# Side chains at the interface: a minibinder for PAI 1

Our target is protease synthase and sporulation negative regulatory protein PAI 1.

Target sequence: MKLHLRLCTINDLGVLANMGKRTFIDAFEKDNKPEDFKEYLDSAFGEERLLKELQDINSSYYFIYKDSSLVGYIKLNENEAQSDIKDINSIELERIYVLSEFQGQGIGEWILGQVISMAKAKNRSYVWLGVWEHNPKAIKFYQRLGFYKFGSHPYFIGNDEQTDWLLRLDI

Starting binder: EKEYTEEEEIKISVLRAVVAAYVREKGVTPKETNKIMLAFLEYVGDVSKPLEELKKILKEYLDSL

In silico complex, binder last:
């Protein structure tokens, strides 16, 4: 099994939009009201928004490959592209998604290792992320890797207010 | 589509951080700022050189813009 990340370009726009919607639906659809969920999905993974993000040096999408198979993607934010904390000494892992048929294979842990390696190479002080407060499995996963809670933040799916915990891993 | 090794992807991520700092300092609008990085990758040809040498080349390239 060989895993690798490939930085997305604007040529990846269509595949990225499809992958983003598909993985988000698989992960969160049953936990949200249908109308709020659809509104968020159309906003967050709309091609106009994704194009702007792909053209921004501070926003990086990577496809996750297992051998030759596209199995998911991540989004990293830096500087002003960060969704809450805008610390120049940090990197935000905003999105990390693996297709359901490839989950449970240690891919998430491997991805975090890659993100930590990038943060170290850039001499960043920490990696941070938001995680839904009612997702104890994900919270436990990040805490096992050394992340700790340092705040919380409201986050919206349409008009539905949710709360994310802010977790960070010091480098 | 060029395929980079794991080490090369890390180098590219560092070089992107250098470009990002340049963009912030110059007050360049964020629209299409990734084009600066793409132009540099074409200019340098490859990223096989040591990272510190690539950073020096990039900073000289940015100063010439």
């Amino acid at each position: 099994m060989k895993l690798h990340l490939r930085l997305c370009t604007i040529n990846d726009l269509g595949v990225l939009a499809n992958m983003g919607k598909r993985t988000f639906i698989d992960a969160f659809e049953k936990d949200n009201k249908p109308e709020d969920f659809k509104e968020y999905l159309d906003s967050a993974f709309g091609e106009e928004r994704l194009l702007k993000e792909l053209q921004d040096i501070n926003s990086s999408y990577y496809f996750i490959y297992k051998d030759s198979s596209l199995v998911g993607y991540i989004k990293l934010n830096e500087n002003e592209a960060q969704s809450d904390i805008k610390d120049i000494n940090s990197i935000e892992l905003e999105r990390i998604y693996v297709l359901s048929e490839f989950q449970g294979q240690g891919i998430g842990e491997w991805i975090l290792g890659q993100v930590i390696s990038m943060a170290k190479a850039k001499n960043r002080s920490y990696v941070w992320l938001g995680v839904w407060e009612h997702n104890p499995k994900a919270i436990k996963f990040y805490q096992r890797l050394g992340f700790y809670k340092f705040g919380s933040h409201p986050y919206f799916i349409g008009n539905d207010e949710q709360t994310d915990w802010l977790l960070r891993l010091d480098i | 589509e060029k395929e980079y090794t794991e080490e090369e992807e890390i180098k590219i991520s560092v070089l992107r951080a250098v470009v990002a700092a340049y963009v912030r300092e110059k007050g360049v609008t964020p629209k299409e700022t990734n084009k600066i990085m793409l132009a540099f990758l074409e200019y340098v040809g490859d990223v096989s050189k040591p990272l510190e040498e690539l950073k020096k080349i990039l900073k000289e390239y940015l100063d010439s813009l």

Every structure and binding effect here is predicted by computation; none is measured.

## Trial 1: R24E

The R24E change seems to hurt predicted binding badly. In the starting design, our first template, Arg24 on helix 1 rests against Asn79 in a target loop. Glutamate shortens the side chain and reverses its charge. Either could matter, but the variant cannot be placed reliably on the target, so we have no new contacts to read.

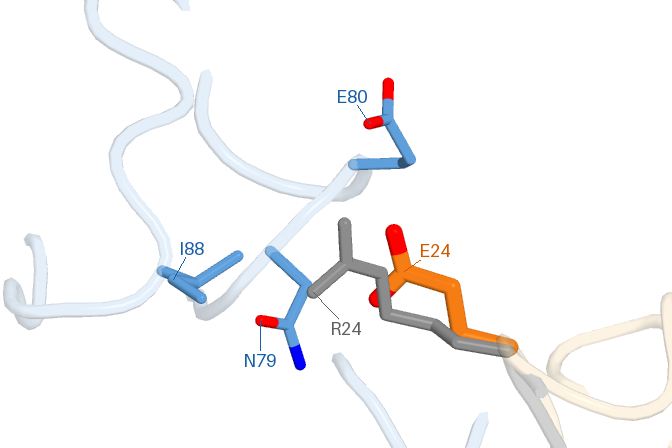
R24E overlaid on the template's pose, with the old side chain in gray, the new one in orange, and target Asn79, Glu80 and Ile88 in blue. Each close-up shows one of several predicted models, with close polar atoms joined by dashes; only those that persist from model to model count as bonds in the text.

## Trial 2: N34L

The predicted binding outlook for N34L is strongly negative. Asn34, on binder helix 2, lies against target Gln55, and their backbones share a hydrogen bond. Leucine could in principle keep that bond, yet no dependable pose emerges. Perhaps a purely hydrophobic side chain suits this polar neighbor poorly.

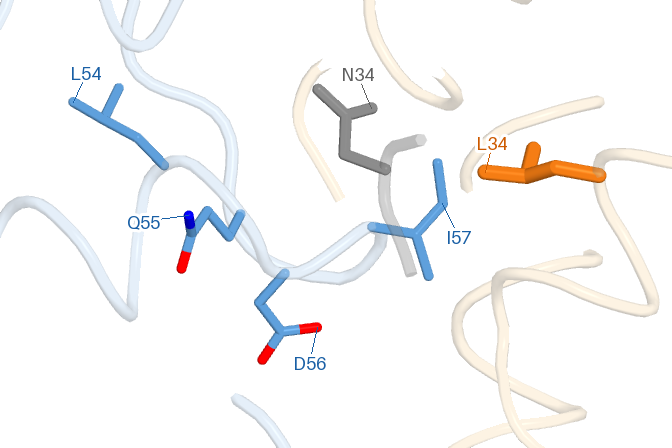
N34L overlaid on the template's pose, beside target Leu54, Gln55, Asp56 and Ile57.

## Trial 3: R24L

When R24L is introduced, the modelled complex is much weaker. Arginine's contact with target Asn79 again gives way to an uncertain placement. Since leucine is uncharged, this template appears to miss something arginine supplies, possibly its reach or its polar tip.

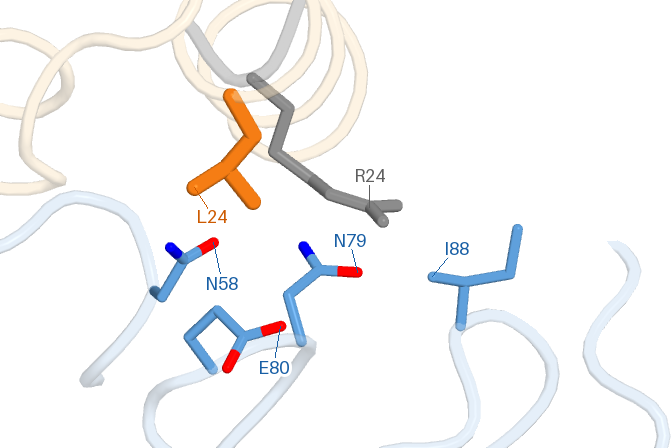
R24L overlaid on the template's pose, near target Asn58, Asn79, Glu80 and Ile88.

## Trial 4: V19I

Against the target, V19I makes for an essentially unchanged binder in the prediction. On helix 1, isoleucine meets target Ile57 just as valine does, while binder Ala20 and Met37 lose touch with that residue. The extra carbon seems only to redistribute the packing, and we keep the template.

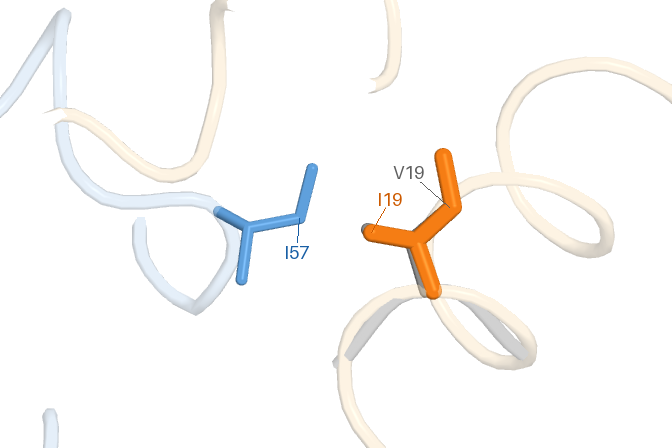
V19I beside target Ile57.

## Trial 5: E6H+V23A

For E6H+V23A, predicted binding is much higher. Glu6, on binder helix 1, touches and hydrogen-bonds to Gln114 in a target helix. Histidine keeps both interactions and adds target Trp110, plausibly because its ring sits well against an aromatic surface. Binder position 23 has no lasting target contact as either valine or alanine.

The rest of the binder adjusts too. Its Glu9 and Pro30 gain hydrogen bonds to the target backbone at Leu7 and Ile57 respectively, and its Ile10 meets target Met118. Meanwhile, binder Val19 leaves Ile57, and target Gln55 loses its contact with binder Glu32 and its backbone bond to binder Thr33. It is tempting to credit histidine, but we never see either substitution alone. Both go into the new template.

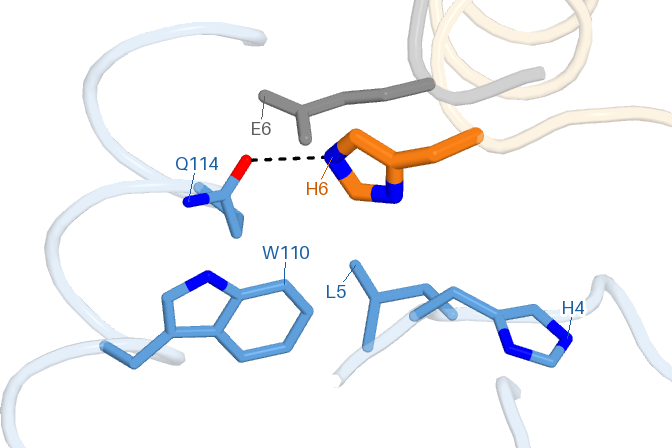
E6H with target His4, Leu5, Trp110 and Gln114.

## Trial 6: H6N+A17W

The H6N+A17W change seems to do little to computed binding. Binder Asn6 gives up target Gln114, keeps Trp110, and turns to the target's first strand, touching His4 and hydrogen-bonding to the backbone of Leu3 and Leu5. Farther along helix 1, Trp17 retains alanine's contact with target Lys122 and also reaches Arg124. These new contacts bring no net gain, so neither substitution is kept.

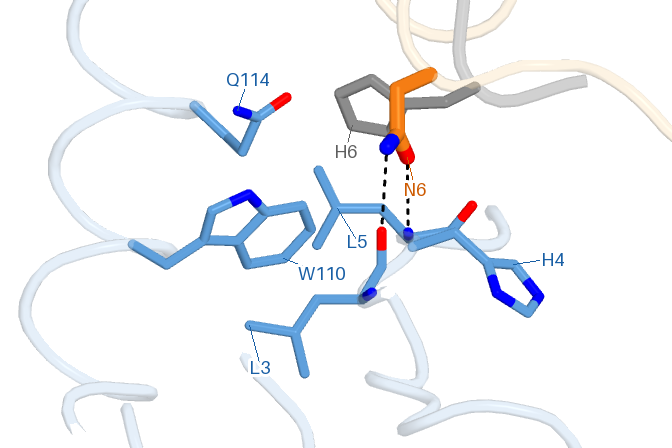
H6N with target Leu3, His4, Leu5, Trp110 and Gln114.

## Trial 7: R16Y+A20R

For R16Y+A20R, the predicted outlook is strongly negative. Consider what binder Arg16 does from helix 1: it lies against target Leu7 and Ile57, and hydrogen-bonds to Ser60 and the backbone of Ile57 and Ser59. A turn away, binder Ala20 also touches Ile57. The variant finds no reliable pose. Tyrosine probably cannot reproduce that network, and arginine may crowd position 20, but we cannot separate the effects.

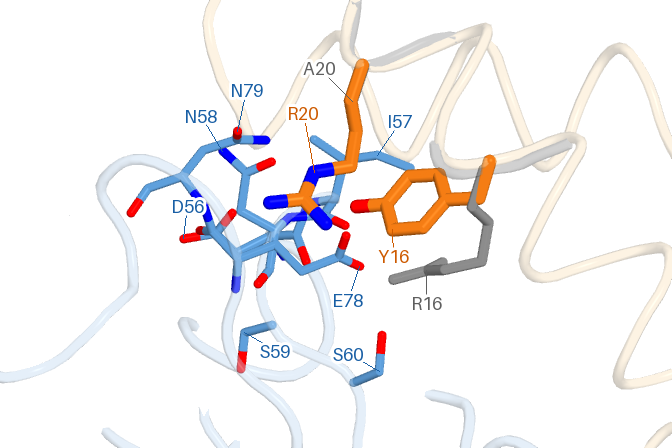
R16Y+A20R overlaid on the template's pose, near target Asp56 through Ser60, Glu78 and Asn79.

## Trial 8: H6T+R16V

When H6T+R16V is introduced, the complex is predicted to be far weaker, and its geometry is unclear. Both new side chains are short and branched near the backbone, which helices generally dislike. Threonine may fall short of target Trp110 and Gln114, and valine's side chain cannot make arginine's hydrogen bonds.

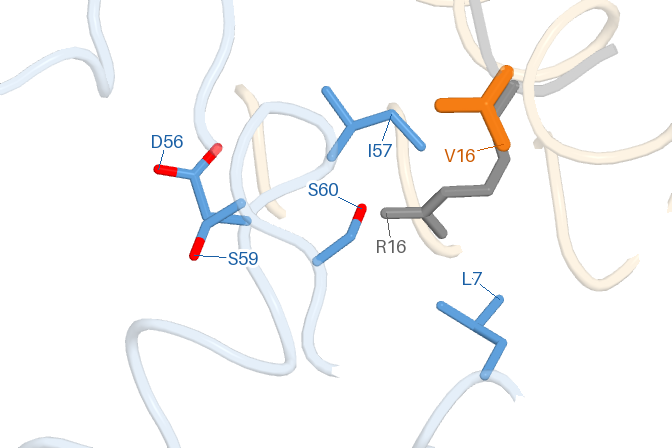
R16V with target Leu7, Asp56, Ile57, Ser59 and Ser60.

## Trial 9: A20L

Against the target, A20L makes for a much worse predicted binder, with no trustworthy placement. Here we see position 20 alone. Leucine ought to suit hydrophobic target Ile57 chemically, so size is the likely trouble: alanine's methyl group may already fill the available space.

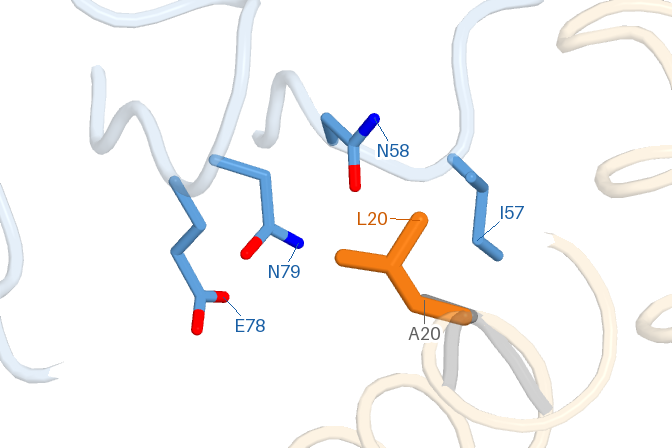
A20L overlaid on the template's pose, near target Ile57, Asn58, Glu78 and Asn79.

## Trial 10: T33G

For T33G, computed binding is higher. Thr33 on binder helix 2 leans on target Ile57, whereas glycine only grazes it. The gains appear elsewhere: binder Arg16 adds a hydrogen bond to the backbone of target Asp56, binder Val19 returns to Ile57, and binder Arg24 hydrogen-bonds to target Asn79. Removing a side chain may let the target's loops settle against helix 1. T33G joins the template.

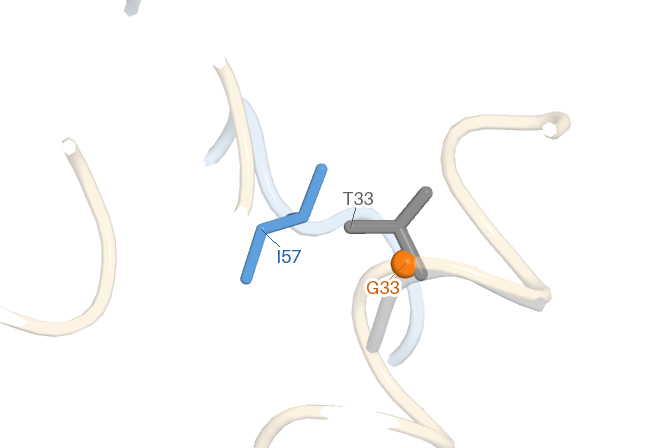
T33G beside target Ile57.

## Trial 11: H6N+N34K

The H6N+N34K change seems to leave predicted binding where it is. Binder His6 now touches target His4, Leu5, Trp110 and Gln114, hydrogen-bonding to Gln114 and the Leu5 backbone. Asparagine again trades Gln114 for a bond to the Leu3 backbone. Binder Lys34, like the asparagine it replaces, contacts target Gln55 and Ile57. Elsewhere, binder Glu9 picks up Leu5, while binder Arg16 loses its bonds to target Asp56 and Ser60. Gains and losses may cancel, and the template stays.

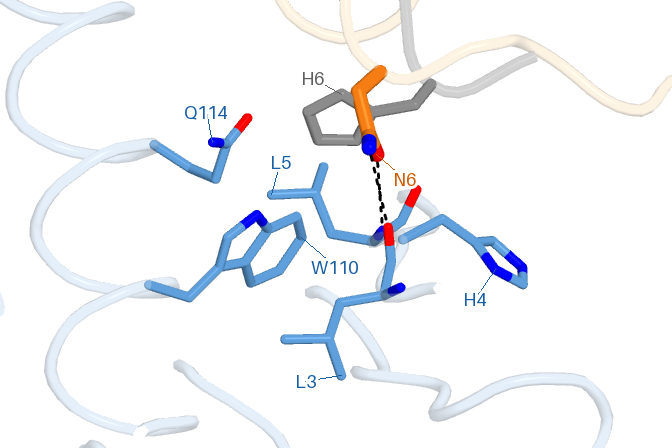
H6N among target Leu3, His4, Leu5, Trp110 and Gln114.

## Trial 12: R24Y+P30F

The modelled binding outlook for R24Y+P30F is strongly negative. Tyrosine loses arginine's hydrogen bond to target Asn79 and finds no stable partner. On helix 2, phenylalanine keeps proline's backbone bond to target Ile57, but shifts its packing from Asp56 to Ile57, Asn58 and Glu80. Binder Arg16 also loses its Asp56 bond. The missing polar contacts may outweigh the new packing, though either substitution could be responsible.

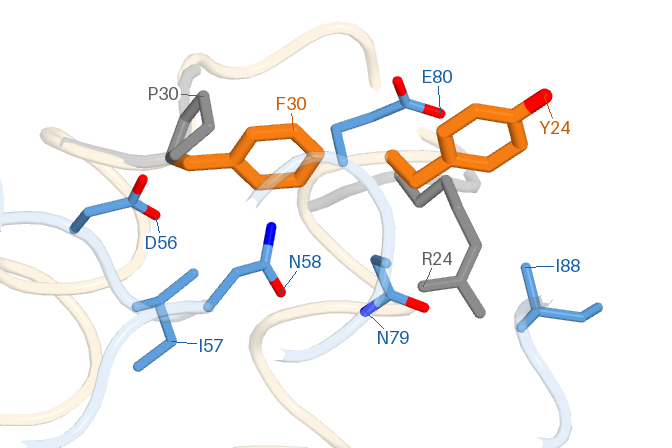
R24Y+P30F with target Asp56, Ile57, Asn58, Asn79, Glu80 and Ile88.

## Trial 13: A20L+P30Q

When A20L+P30Q is introduced, the predicted complex is much weaker and has no well-defined arrangement. In the template, Ala20 and Pro30 both meet the target loop around Ile57. Leucine's earlier failure could explain this result, so we learn little about glutamine.

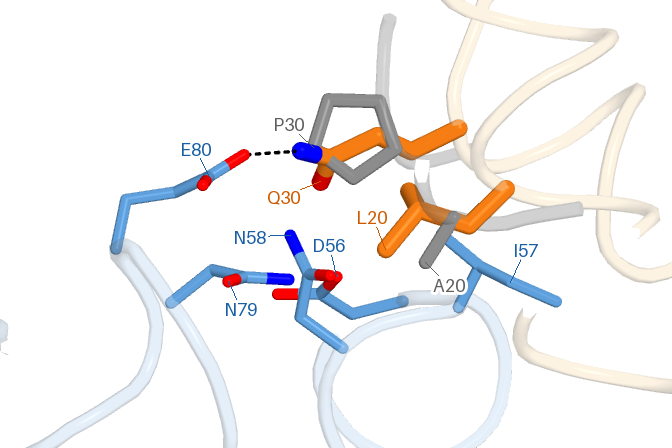
A20L+P30Q with target Asp56, Ile57, Asn58, Asn79 and Glu80.

## Trial 14: R16W

Against the target, R16W makes for a far worse binder in the prediction. Notice what survives: tryptophan still touches target Leu7 and Ile57, and still bonds to the Ile57 backbone. What disappears is the hydrogen bonding to Asp56, Ser59 and Ser60. This suggests that packing cannot replace arginine's guanidinium group, which donates hydrogen bonds in several directions at once.

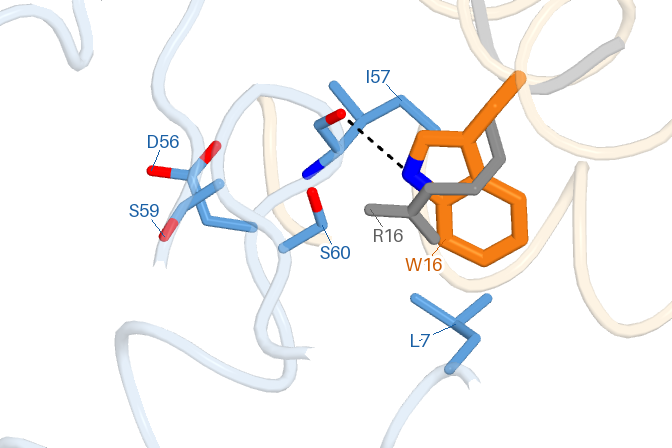
R16W with target Leu7, Asp56, Ile57, Ser59 and Ser60.

## Trial 15: R24K

For R24K, predicted binding is about steady. Lysine drops the hydrogen bond to target Asn79 and only brushes Glu80 and Ile88. That bond therefore looks dispensable in this template, although with nothing gained we keep arginine.

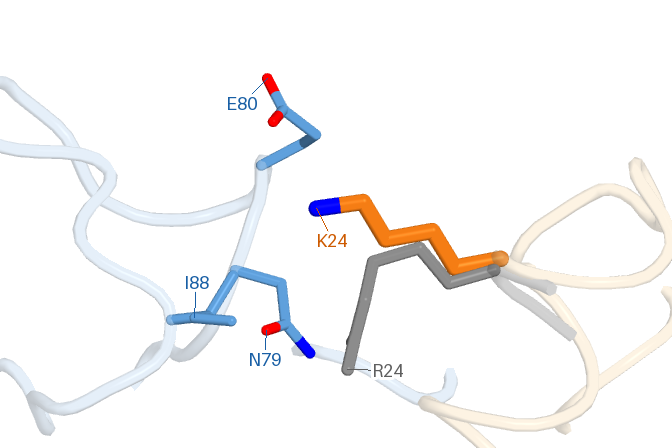
R24K near target Asn79, Glu80 and Ile88.

## Trial 16: R24E+K31R

The R24E+K31R change seems to make little difference to modelled binding. Glutamate loses the bond to target Asn79 without a lasting replacement. On helix 2, Arg31 keeps lysine's contact with target Gln55 and adds a hydrogen bond to it. Remember that R24E alone is very damaging in the starting design. Arg31 may compensate, or this template may depend less on position 24; the contacts cannot tell us which. Neither substitution is carried forward.

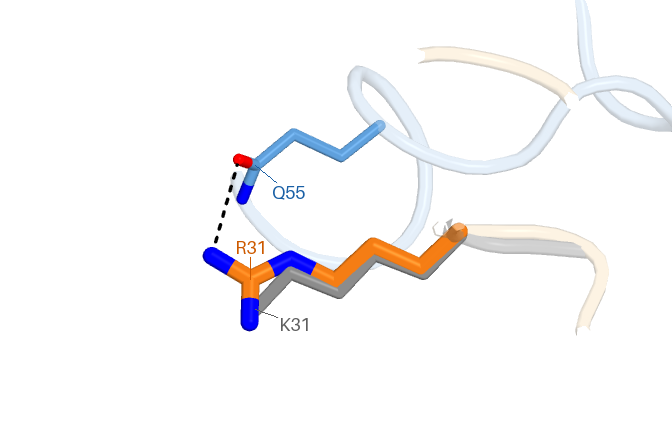
K31R beside target Gln55.

## Trial 17: P30S

The predicted outlook for P30S is roughly neutral. Serine preserves the backbone bond to target Ile57 and replaces proline's packing against Asp56 with a hydrogen bond. It looks like an even exchange between compact residues, and the template stands.

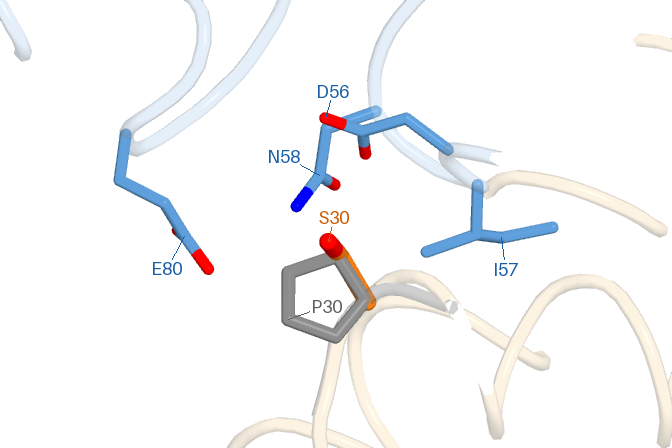
P30S with target Asp56, Ile57, Asn58 and Glu80.

## What this target wants from a binder

Our best design is the template from trial 10, carrying E6H+V23A+T33G. It is predicted to bind far better than the start, with a confidently modelled interface.

Final binder: EKEYTHEEEIKISVLRAVVAAYAREKGVTPKEGNKIMLAFLEYVGDVSKPLEELKKILKEYLDSL

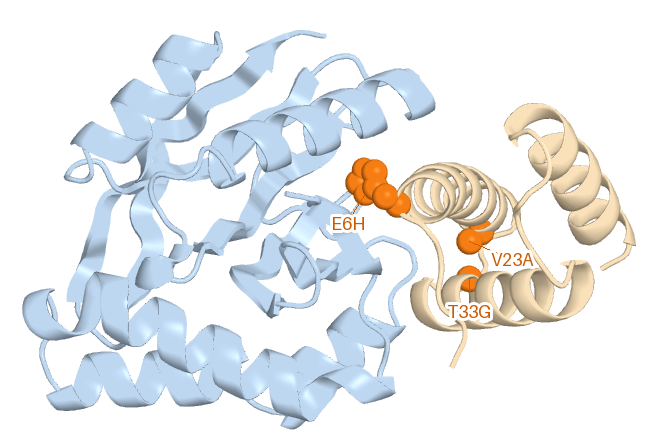
The final complex, with the target in pale blue, the binder in pale orange, and side chains that differ from the start as orange spheres.

The predictions favor a binder built around the target's Ile57 loop. Binder Arg16 supplies the hydrogen-bond network, while its Val19, Ala20 and Met37 give Ile57 a hydrophobic seat. Position 20 appears to need a small side chain, and glycine is preferred to threonine at 33. Proline or serine serves at 30, and polar residues at 31 and 34 accompany target Gln55.

Along helix 1, binder Ile10, Ser13, Val14 and Ala17 cover target Met118, Ala121 and Lys122. At position 6, the predictions favor histidine, introduced together with Ala23, bridging the target's first strand and its Trp110 helix. Asparagine does about as well in the pairs tried.

And what should we avoid? The predictions argue against replacing binder Arg16, adding bulk at 20, placing leucine at 34, or combining aromatics at 24 and 30. Arginine or lysine is the safer choice at 24, where tolerance for glutamate appears to depend on the rest of the binder.